Student: The target is a DUF1284 domain-containing protein from Lachnospiraceae.

Target sequence: MNLILRPHHLLCTQSYEGRGYSPQFVENMDKITDILRKPTPTRICLKRDTDSLCEKCPNKLGENQCRGQDHVKKIDEKVLQYFHLEEKEYEYQSLIGKIREEMKEEILEDICGECSWYQNDGCIIRECVGIEG

Starting nanobody, numbered sequentially along the chain: QVQLVESGGGLVQAGGSLRLSCAASGSILSKNRMGWYRQAPGKQRELVAAIGRRGSIRYADSVKGRFTISRDNAKNTVYLQMNSLKPGDTAVYYCNLKLFLTYGIRSYWGQGTQVTVSS

The two are predicted to dock like this:
Amino acid sequence: MNLILRPHHLLCTQSYEGRGYSPQFVENMDKITDILRKPTPTRICLKRDTDSLCEKCPNKLGENQCRGQDHVKKIDEKVLQYFHLEEKEYEYQSLIGKIREEMKEEILEDICGECSWYQNDGCIIRECVGIEG
Amino acid sequence: QVQLVESGGGLVQAGGSLRLSCAASGSILSKNRMGWYRQAPGKQRELVAAIGRRGSIRYADSVKGRFTISRDNAKNTVYLQMNSLKPGDTAVYYCNLKLFLTYGIRSYWGQGTQVTVSS
């Protein structure tokens, strides 16, 4: 299975708890997180494009096009820069471990601060990455 | 296997109080996040209150100042004191335990306890 993740989805796949934009999005996110959330290594391809999660997202407007595209591209770039990542294949478990070790509150706020899920809907990313306990 | 058992629900008039309890089987309560969620008919399950591994506490805006979450590690029990109840608080209330694993999160849920607030 060839999973593609865009950079900021490295955070969202950690915090996902079964809520989403639509039943189709939730079904897709359930499948993807079931694959990712294993103790055994899972390979993913990191790309700054619409990805496997985007395939069922109601905000997807077309190939490499998303509602709010400028904002999404900016936060993807921030993730790559903050964590020194490239668009290549990674082991998901190692990658989220690196992010959790290096994450700081100011970085998380810079990436997620304008996300409605983060602001309003009880997103648990702060606990996932160890900022809140 | 962790089991969570809620109790303390029931029917209460608006302005009244209830105290929900959630007893956990096993000995992992004190090192994990515990929370109360609620689900009204036709709505998605929503967070009400949570207490973190190190004691941080979070409330939904709709219950701040009226509800208090607490934990008794000796009894493996988490509580939700609900004061000044409103008809809008009517829902099934679920206890939740979250484990934060290196590869993701794992949630355990209770069976739920009904809270009905009459006007």

Every structure and outcome here is a computed prediction, with nothing measured in a lab.

What does Arg33Trp + Phe100Tyr do to the nanobody?

Tutor: Arg33 in CDR1 forms a salt bridge with target Glu127, and Phe100 in CDR3 rests against target Ile124, Glu127 and Cys128. The variant is a poorer predicted binder, with no reliable pose. Losing the charge pair or burying a hydroxyl could be responsible.

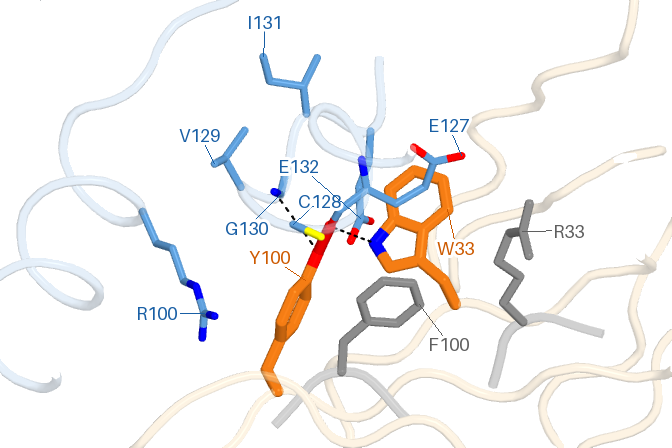
Arg33Trp + Phe100Tyr near target Glu127 and Cys128, with old side chains gray, new ones orange and target residues blue. The close-ups each come from a single predicted structure, whose polar contacts are dashed; the text goes by what most predictions agree on, which may be fewer bonds.

Student: What about Gly55Pro + Gly104Arg?

Tutor: Gly55 in CDR2 grazes target Gly133, and Gly104 in CDR3 grazes target Arg37 and Arg100. Again we get a poorer predicted binder that cannot be placed confidently. Proline may restrict the loop, and the target's arginines may repel the new one.

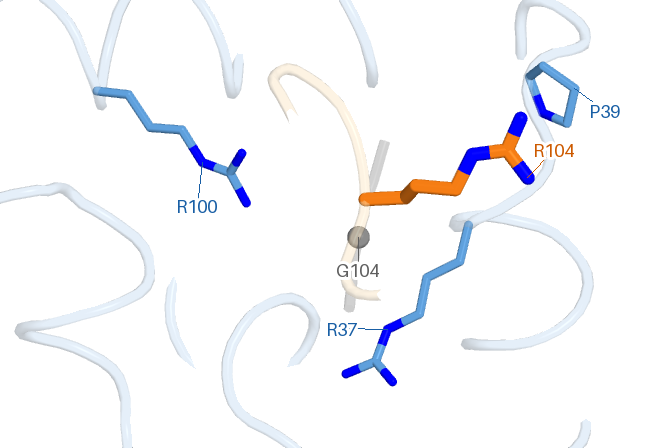
Gly104Arg beside target Arg37, Pro39 and Arg100.

Student: And Arg33Lys + Gly52Pro?

Tutor: Arg33 pairs with target Glu127, while Gly52 in CDR2 lightly touches target Glu127 and Gly133. This is a poorer predicted binder, and its pose is uncertain. Keeping a positive charge is not enough here, though the proline could be the cause.

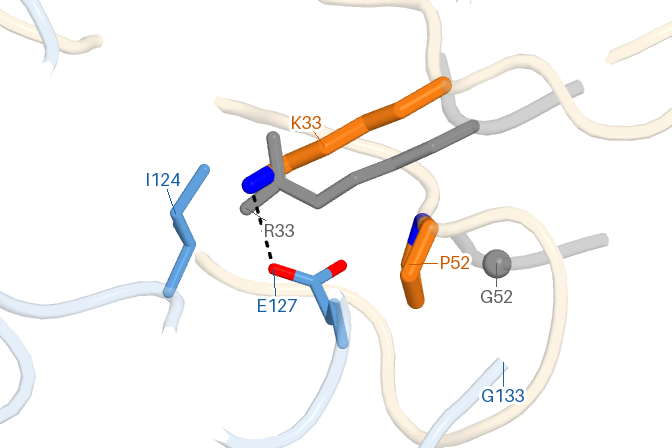
Arg33Lys + Gly52Pro with target Ile124, Glu127 and Gly133.

Student: How does Arg33Tyr + Thr102Tyr fare?

Tutor: Arg33 has its salt bridge, and the backbone of Thr102 in CDR3 hydrogen-bonds to target Arg100. Predicted binding is about level, so the start remains the running best. Tyr33 hydrogen-bonds to target Glu127, while Tyr102 keeps the backbone bond and reaches target Pro39 and Gln93. These gains may offset losing the salt bridge and binder Ser56's bonds to target Gly133.

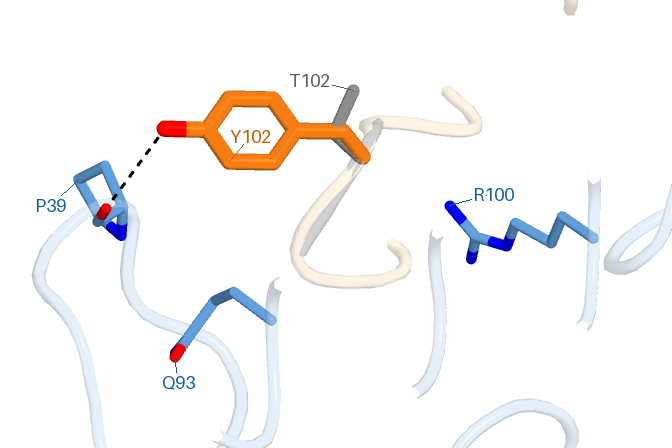
Thr102Tyr with target Pro39, Gln93 and Arg100.

Student: What happens with Gly104Arg + Ile105Leu?

Tutor: Gly104 lies close to target Arg37 and Arg100, and its neighbor Ile105 leans on target Arg37 and Ile124. The result is a poorer predicted binder without a dependable pose. Arg104 in a second setback suggests crowding or repulsion, although leucine may contribute.

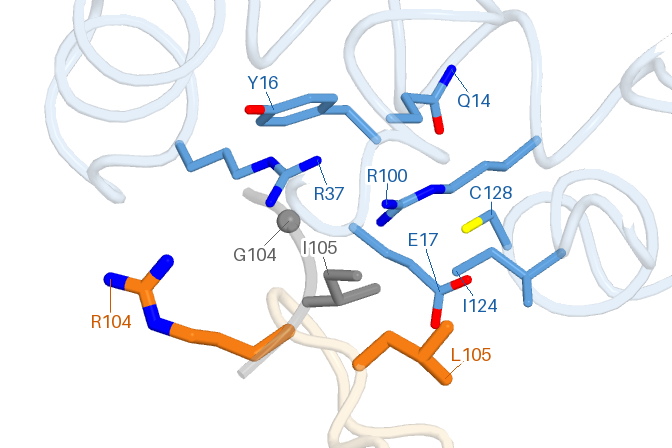
Gly104Arg + Ile105Leu near target Arg37, Arg100 and Ile124.

Student: And Arg54Leu + Phe100Met?

Tutor: Arg54 in CDR2 contacts target Gly133, and Phe100 covers target Ile124, Glu127 and Cys128. It is a poorer predicted binder, with no trustworthy contacts to inspect. Flexible methionine might fit less well than a flat ring, but the replacements cannot be separated.

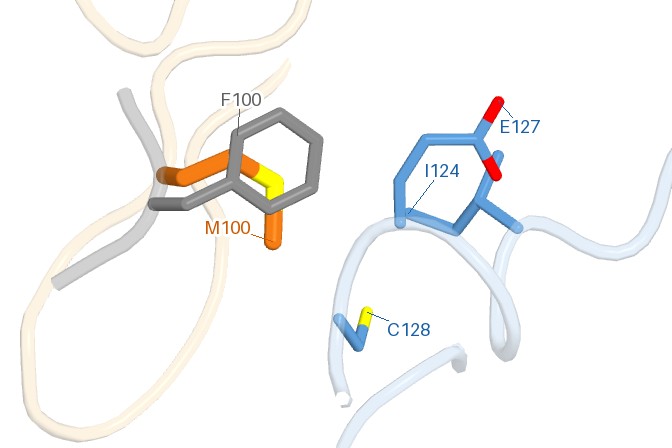
Phe100Met against target Ile124, Glu127 and Cys128.

Student: What does Tyr103Glu + Ile105Phe give?

Tutor: In CDR3, Tyr103 lies along target Arg37, Lys38 and Pro39, while Ile105 touches target Arg37 and Ile124. This variant is a better predicted binder and becomes the running best. Glu103 keeps those neighbors and adds a bond from its backbone to target Gln14. Phe105 additionally reaches target Glu17 and Cys128, though binder Phe100 leaves target Ile124. The wider coverage may help, as may an acid beside two basic residues.

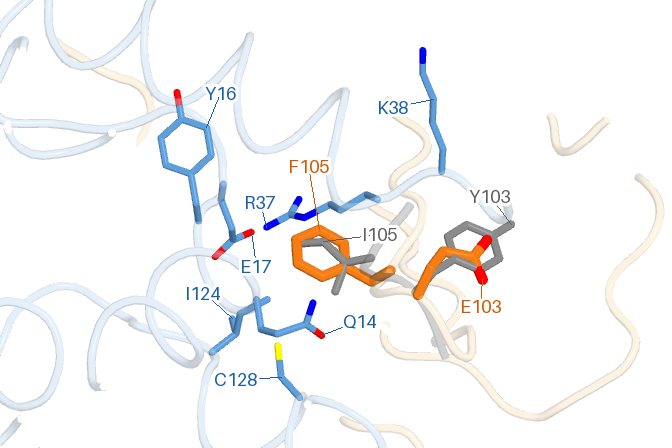
Tyr103Glu + Ile105Phe among target Gln14, Glu17, Arg37, Lys38, Ile124 and Cys128.

Student: From there, what about Arg33Leu + Arg53Lys?

Tutor: Arg33 still pairs with target Glu127, and Arg53 in CDR2 hydrogen-bonds to the backbones of target Glu127 and Gly133. A far poorer predicted binder results, with no settled pose. Leucine offers glutamate no polar partner, and lysine may not reproduce arginine's bonding.

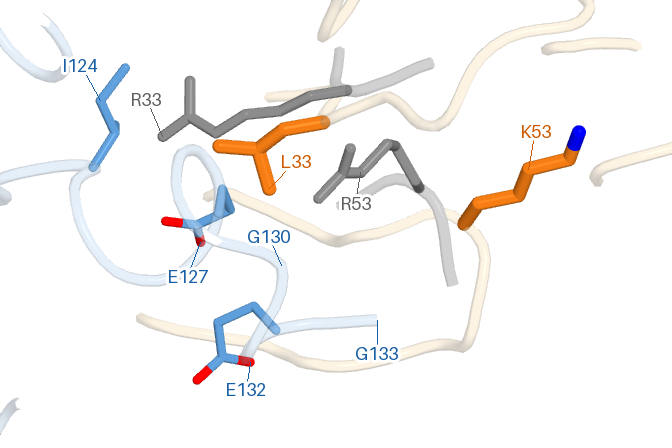
Arg33Leu + Arg53Lys near target Ile124, Glu127 and Gly133.

Student: And Glu103Tyr + Phe105Pro?

Tutor: Glu103 contacts target Gln14 and Arg37 through Pro39; Phe105 contacts target Glu17, Arg37, Ile124 and Cys128. The pair makes a better predicted binder and is carried forward. Tyr103 retains the glutamate's contacts, and Pro105 nestles among target Gln14, Arg37, Ile124 and Cys128, although binder Arg53 loses its hydrogen bonds. With tyrosine restored, Ile105Pro alone accounts for the gain over the start. Its ring probably fills the site while stiffening CDR3.

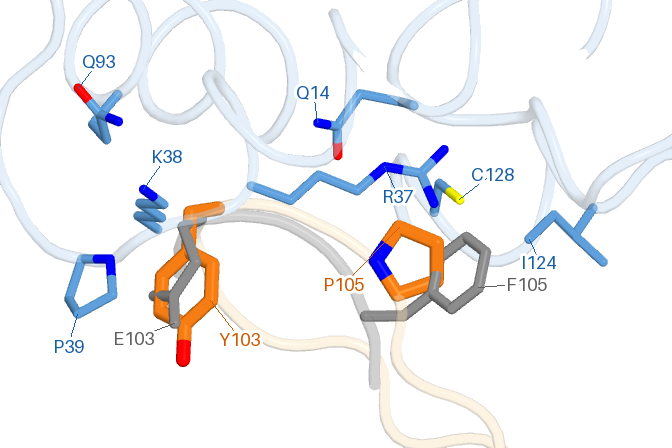
Glu103Tyr + Phe105Pro with target Gln14, Arg37, Pro39, Ile124 and Cys128.

Student: How about Thr102Gln + Pro105Ile?

Tutor: Thr102 now only brushes target Ile96 and Arg100, while Pro105 sits among target Gln14, Arg37, Ile124 and Cys128. This is a far poorer predicted binder. Gln102's backbone bonds to target Arg100, but Ile105 misses Gln14 and Cys128, and binder Tyr103 loses its bond to Gln14. That fits proline holding the loop in shape.

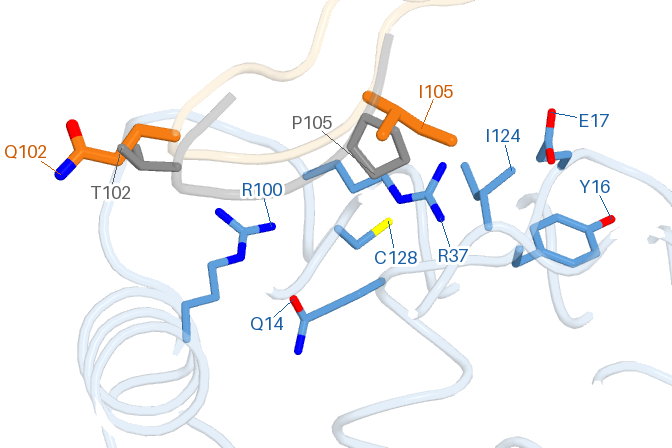
Thr102Gln + Pro105Ile near target Gln14, Arg37, Arg100 and Ile124.

Student: What of Lys31Asp + Pro105Ile?

Tutor: Lys31 in CDR1 has no lasting target contact, and Pro105 occupies the same site. The variant is a poorer predicted binder. Asp31 also stays clear, while Ile105 gains target Glu17 but again misses Gln14 and Cys128. Losing proline is the likelier cause.

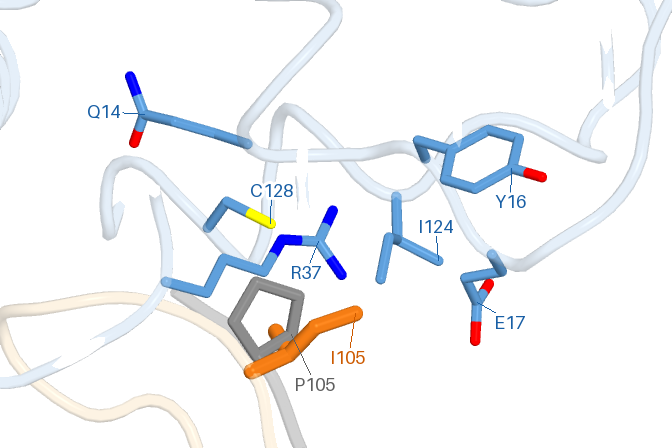
Pro105Ile among target Gln14, Glu17, Arg37, Ile124 and Cys128.

Student: And Phe100Trp + Pro105Ala?

Tutor: Phe100 and Pro105 both press against target Ile124 and Cys128. Replacing them gives a far poorer predicted binder whose placement is unclear. Tryptophan may be too bulky, or alanine too small and flexible.

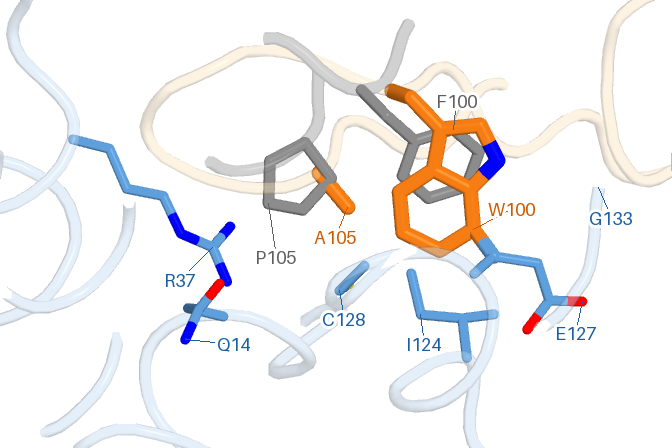
Phe100Trp + Pro105Ala with target Arg37, Ile124, Glu127 and Cys128.

Student: What does Gly52Ser + Phe100Leu do?

Tutor: Gly52 skims target Gly133, and Phe100 lies on target Ile124, Glu127 and Cys128. This too is a far poorer predicted binder, lacking a reliable pose. Hydrophobicity alone may not suffice at position 100, or position 52 may have no room for a side chain.

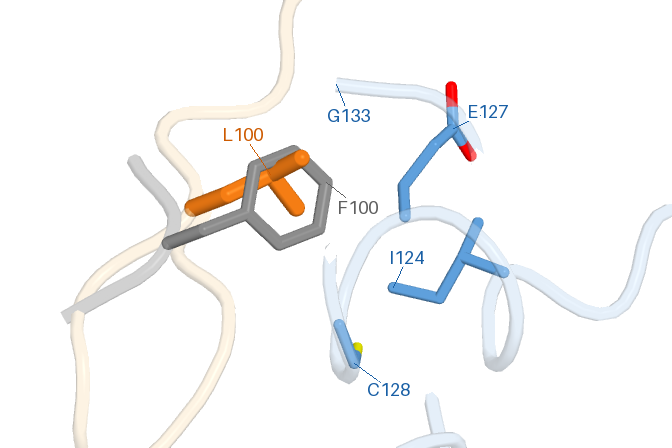
Phe100Leu beside target Ile124, Glu127 and Cys128.

Student: How does Ser56Glu + Tyr103Asn compare?

Tutor: Ser56 in CDR2 hydrogen-bonds to target Gly133; Tyr103 bonds to target Gln14 and covers Arg37 through Pro39. It comes out a far poorer predicted binder. Glu56 retains a bond to Gly133, but binder positions 54 and 56 lose their backbone pairing with it. Asn103 touches target Arg37 and bonds to the Lys38 backbone, giving up Gln14 and Pro39. Either loop's losses could matter.

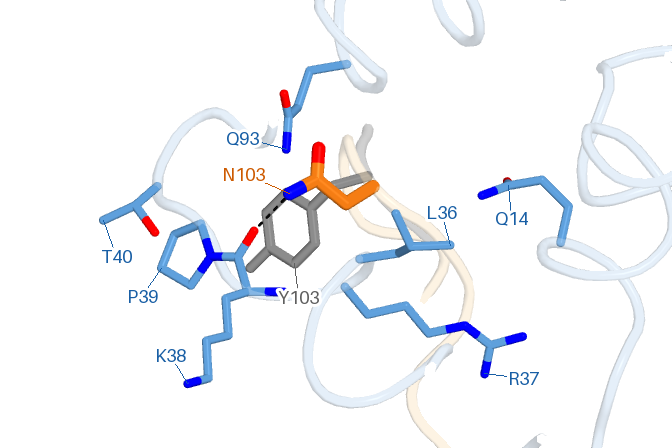
Tyr103Asn with target Gln14, Arg37, Lys38 and Pro39.

Student: And Ser30Arg + Lys98Asn?

Tutor: Ser30 in CDR1 makes no consistent contact, while Lys98 in CDR3 forms a salt bridge with target Glu17 and touches Ile124. Here we have a better predicted binder, the new running best. Arg30 stays off the target, and Asn98 hardly reaches it. Elsewhere, binder Arg33 gains target Ile124, and framework Tyr37 and Arg45 take over from Gln44 against target Arg19. The shorter side chain may let the nanobody settle differently, but the new residues' own contacts do not explain the gain.

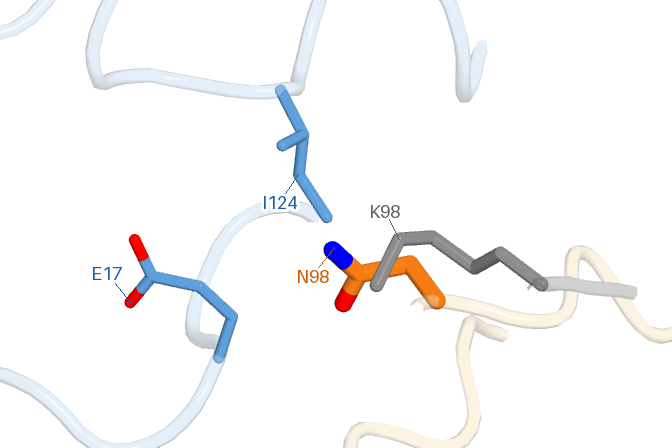
Lys98Asn near target Glu17 and Ile124.

Student: What about Arg54Pro + Tyr103Arg?

Tutor: Arg54 bonds to the backbones of target Glu132 and Gly133, and Tyr103 contacts target Gln14, Arg37, Lys38, Pro39 and Gln93. The variant is a far poorer predicted binder. Pro54 loses steady contact, Arg103 gives up Gln14 and Lys38, and binder Arg33 no longer rests on target Ile124 or Glu127. Proline's inability to donate hydrogen bonds may hurt, as may another positive charge beside a basic patch.

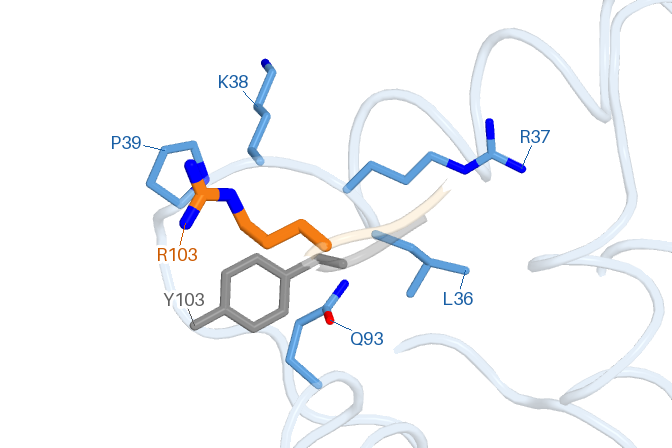
Tyr103Arg beside target Arg37, Lys38, Pro39 and Gln93.

Student: And Asn98Lys + Pro105Ile?

Tutor: Asn98 just grazes target Glu17 and Ile124; Pro105 fills its usual site and bonds through its backbone to target Arg37. Restoring the original residues yields a far poorer predicted binder. Lys98 regains its salt bridge, but Ile105 touches only target Ile124, and framework contacts with target Arg19 diminish. The salt bridge apparently cannot make up for those losses.

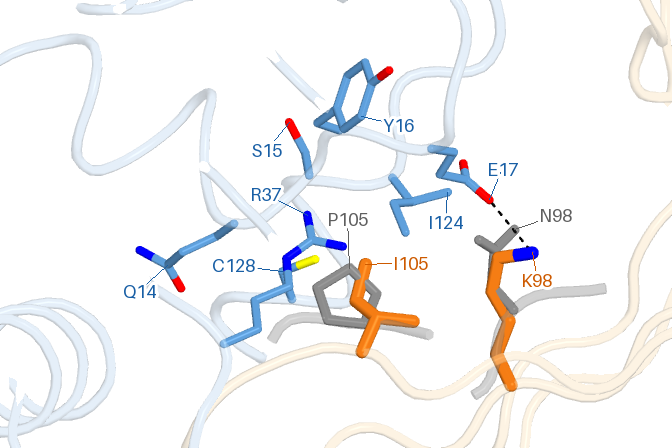
Asn98Lys + Pro105Ile with target Gln14, Glu17, Arg37 and Ile124.

Student: Which design is best overall?

Tutor: The one carrying Ser30Arg + Lys98Asn + Ile105Pro, a far better predicted binder than the start, with a confidently modelled interface.

Its sequence: QVQLVESGGGLVQAGGSLRLSCAASGSILRKNRMGWYRQAPGKQRELVAAIGRRGSIRYADSVKGRFTISRDNAKNTVYLQMNSLKPGDTAVYYCNLNLFLTYGPRSYWGQGTQVTVSS

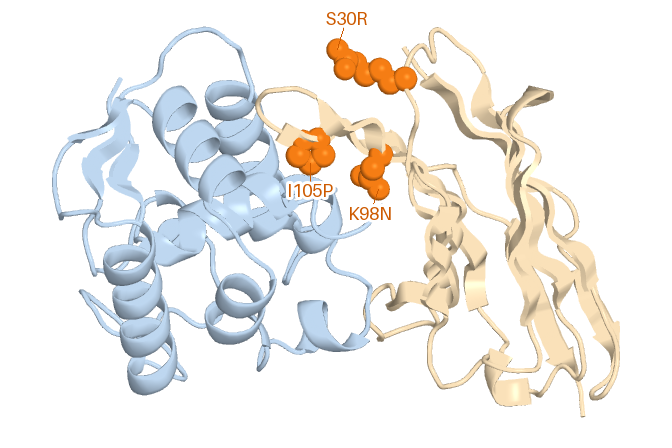
The final complex, with the target pale blue, the binder pale orange, and Ser30Arg, Lys98Asn and Ile105Pro as orange spheres.

Student: So what does this target want from a binder?

Tutor: The predictions most clearly favor proline at binder position 105, seated among target Gln14, Arg37, Ile124 and Cys128. Other preferences are less certain because replacements come in pairs. Phe100 appears to suit target Glu127 and Cys128. Tyr103 covers target Arg37 through Pro39, where glutamate also seems acceptable. Position 33 appears to need a partner for target Glu127, either arginine or possibly tyrosine. Binder residues 53 to 56 hold the target's terminal Gly133, largely through backbone bonds, while the framework meets target Arg19. Asn98 with Arg30 is favored despite the lost salt bridge.

The predictions argue against prolines at binder positions 52, 54 and 55, arginine at 103 or 104 near the target's basic residues, and replacing Phe100 or Pro105.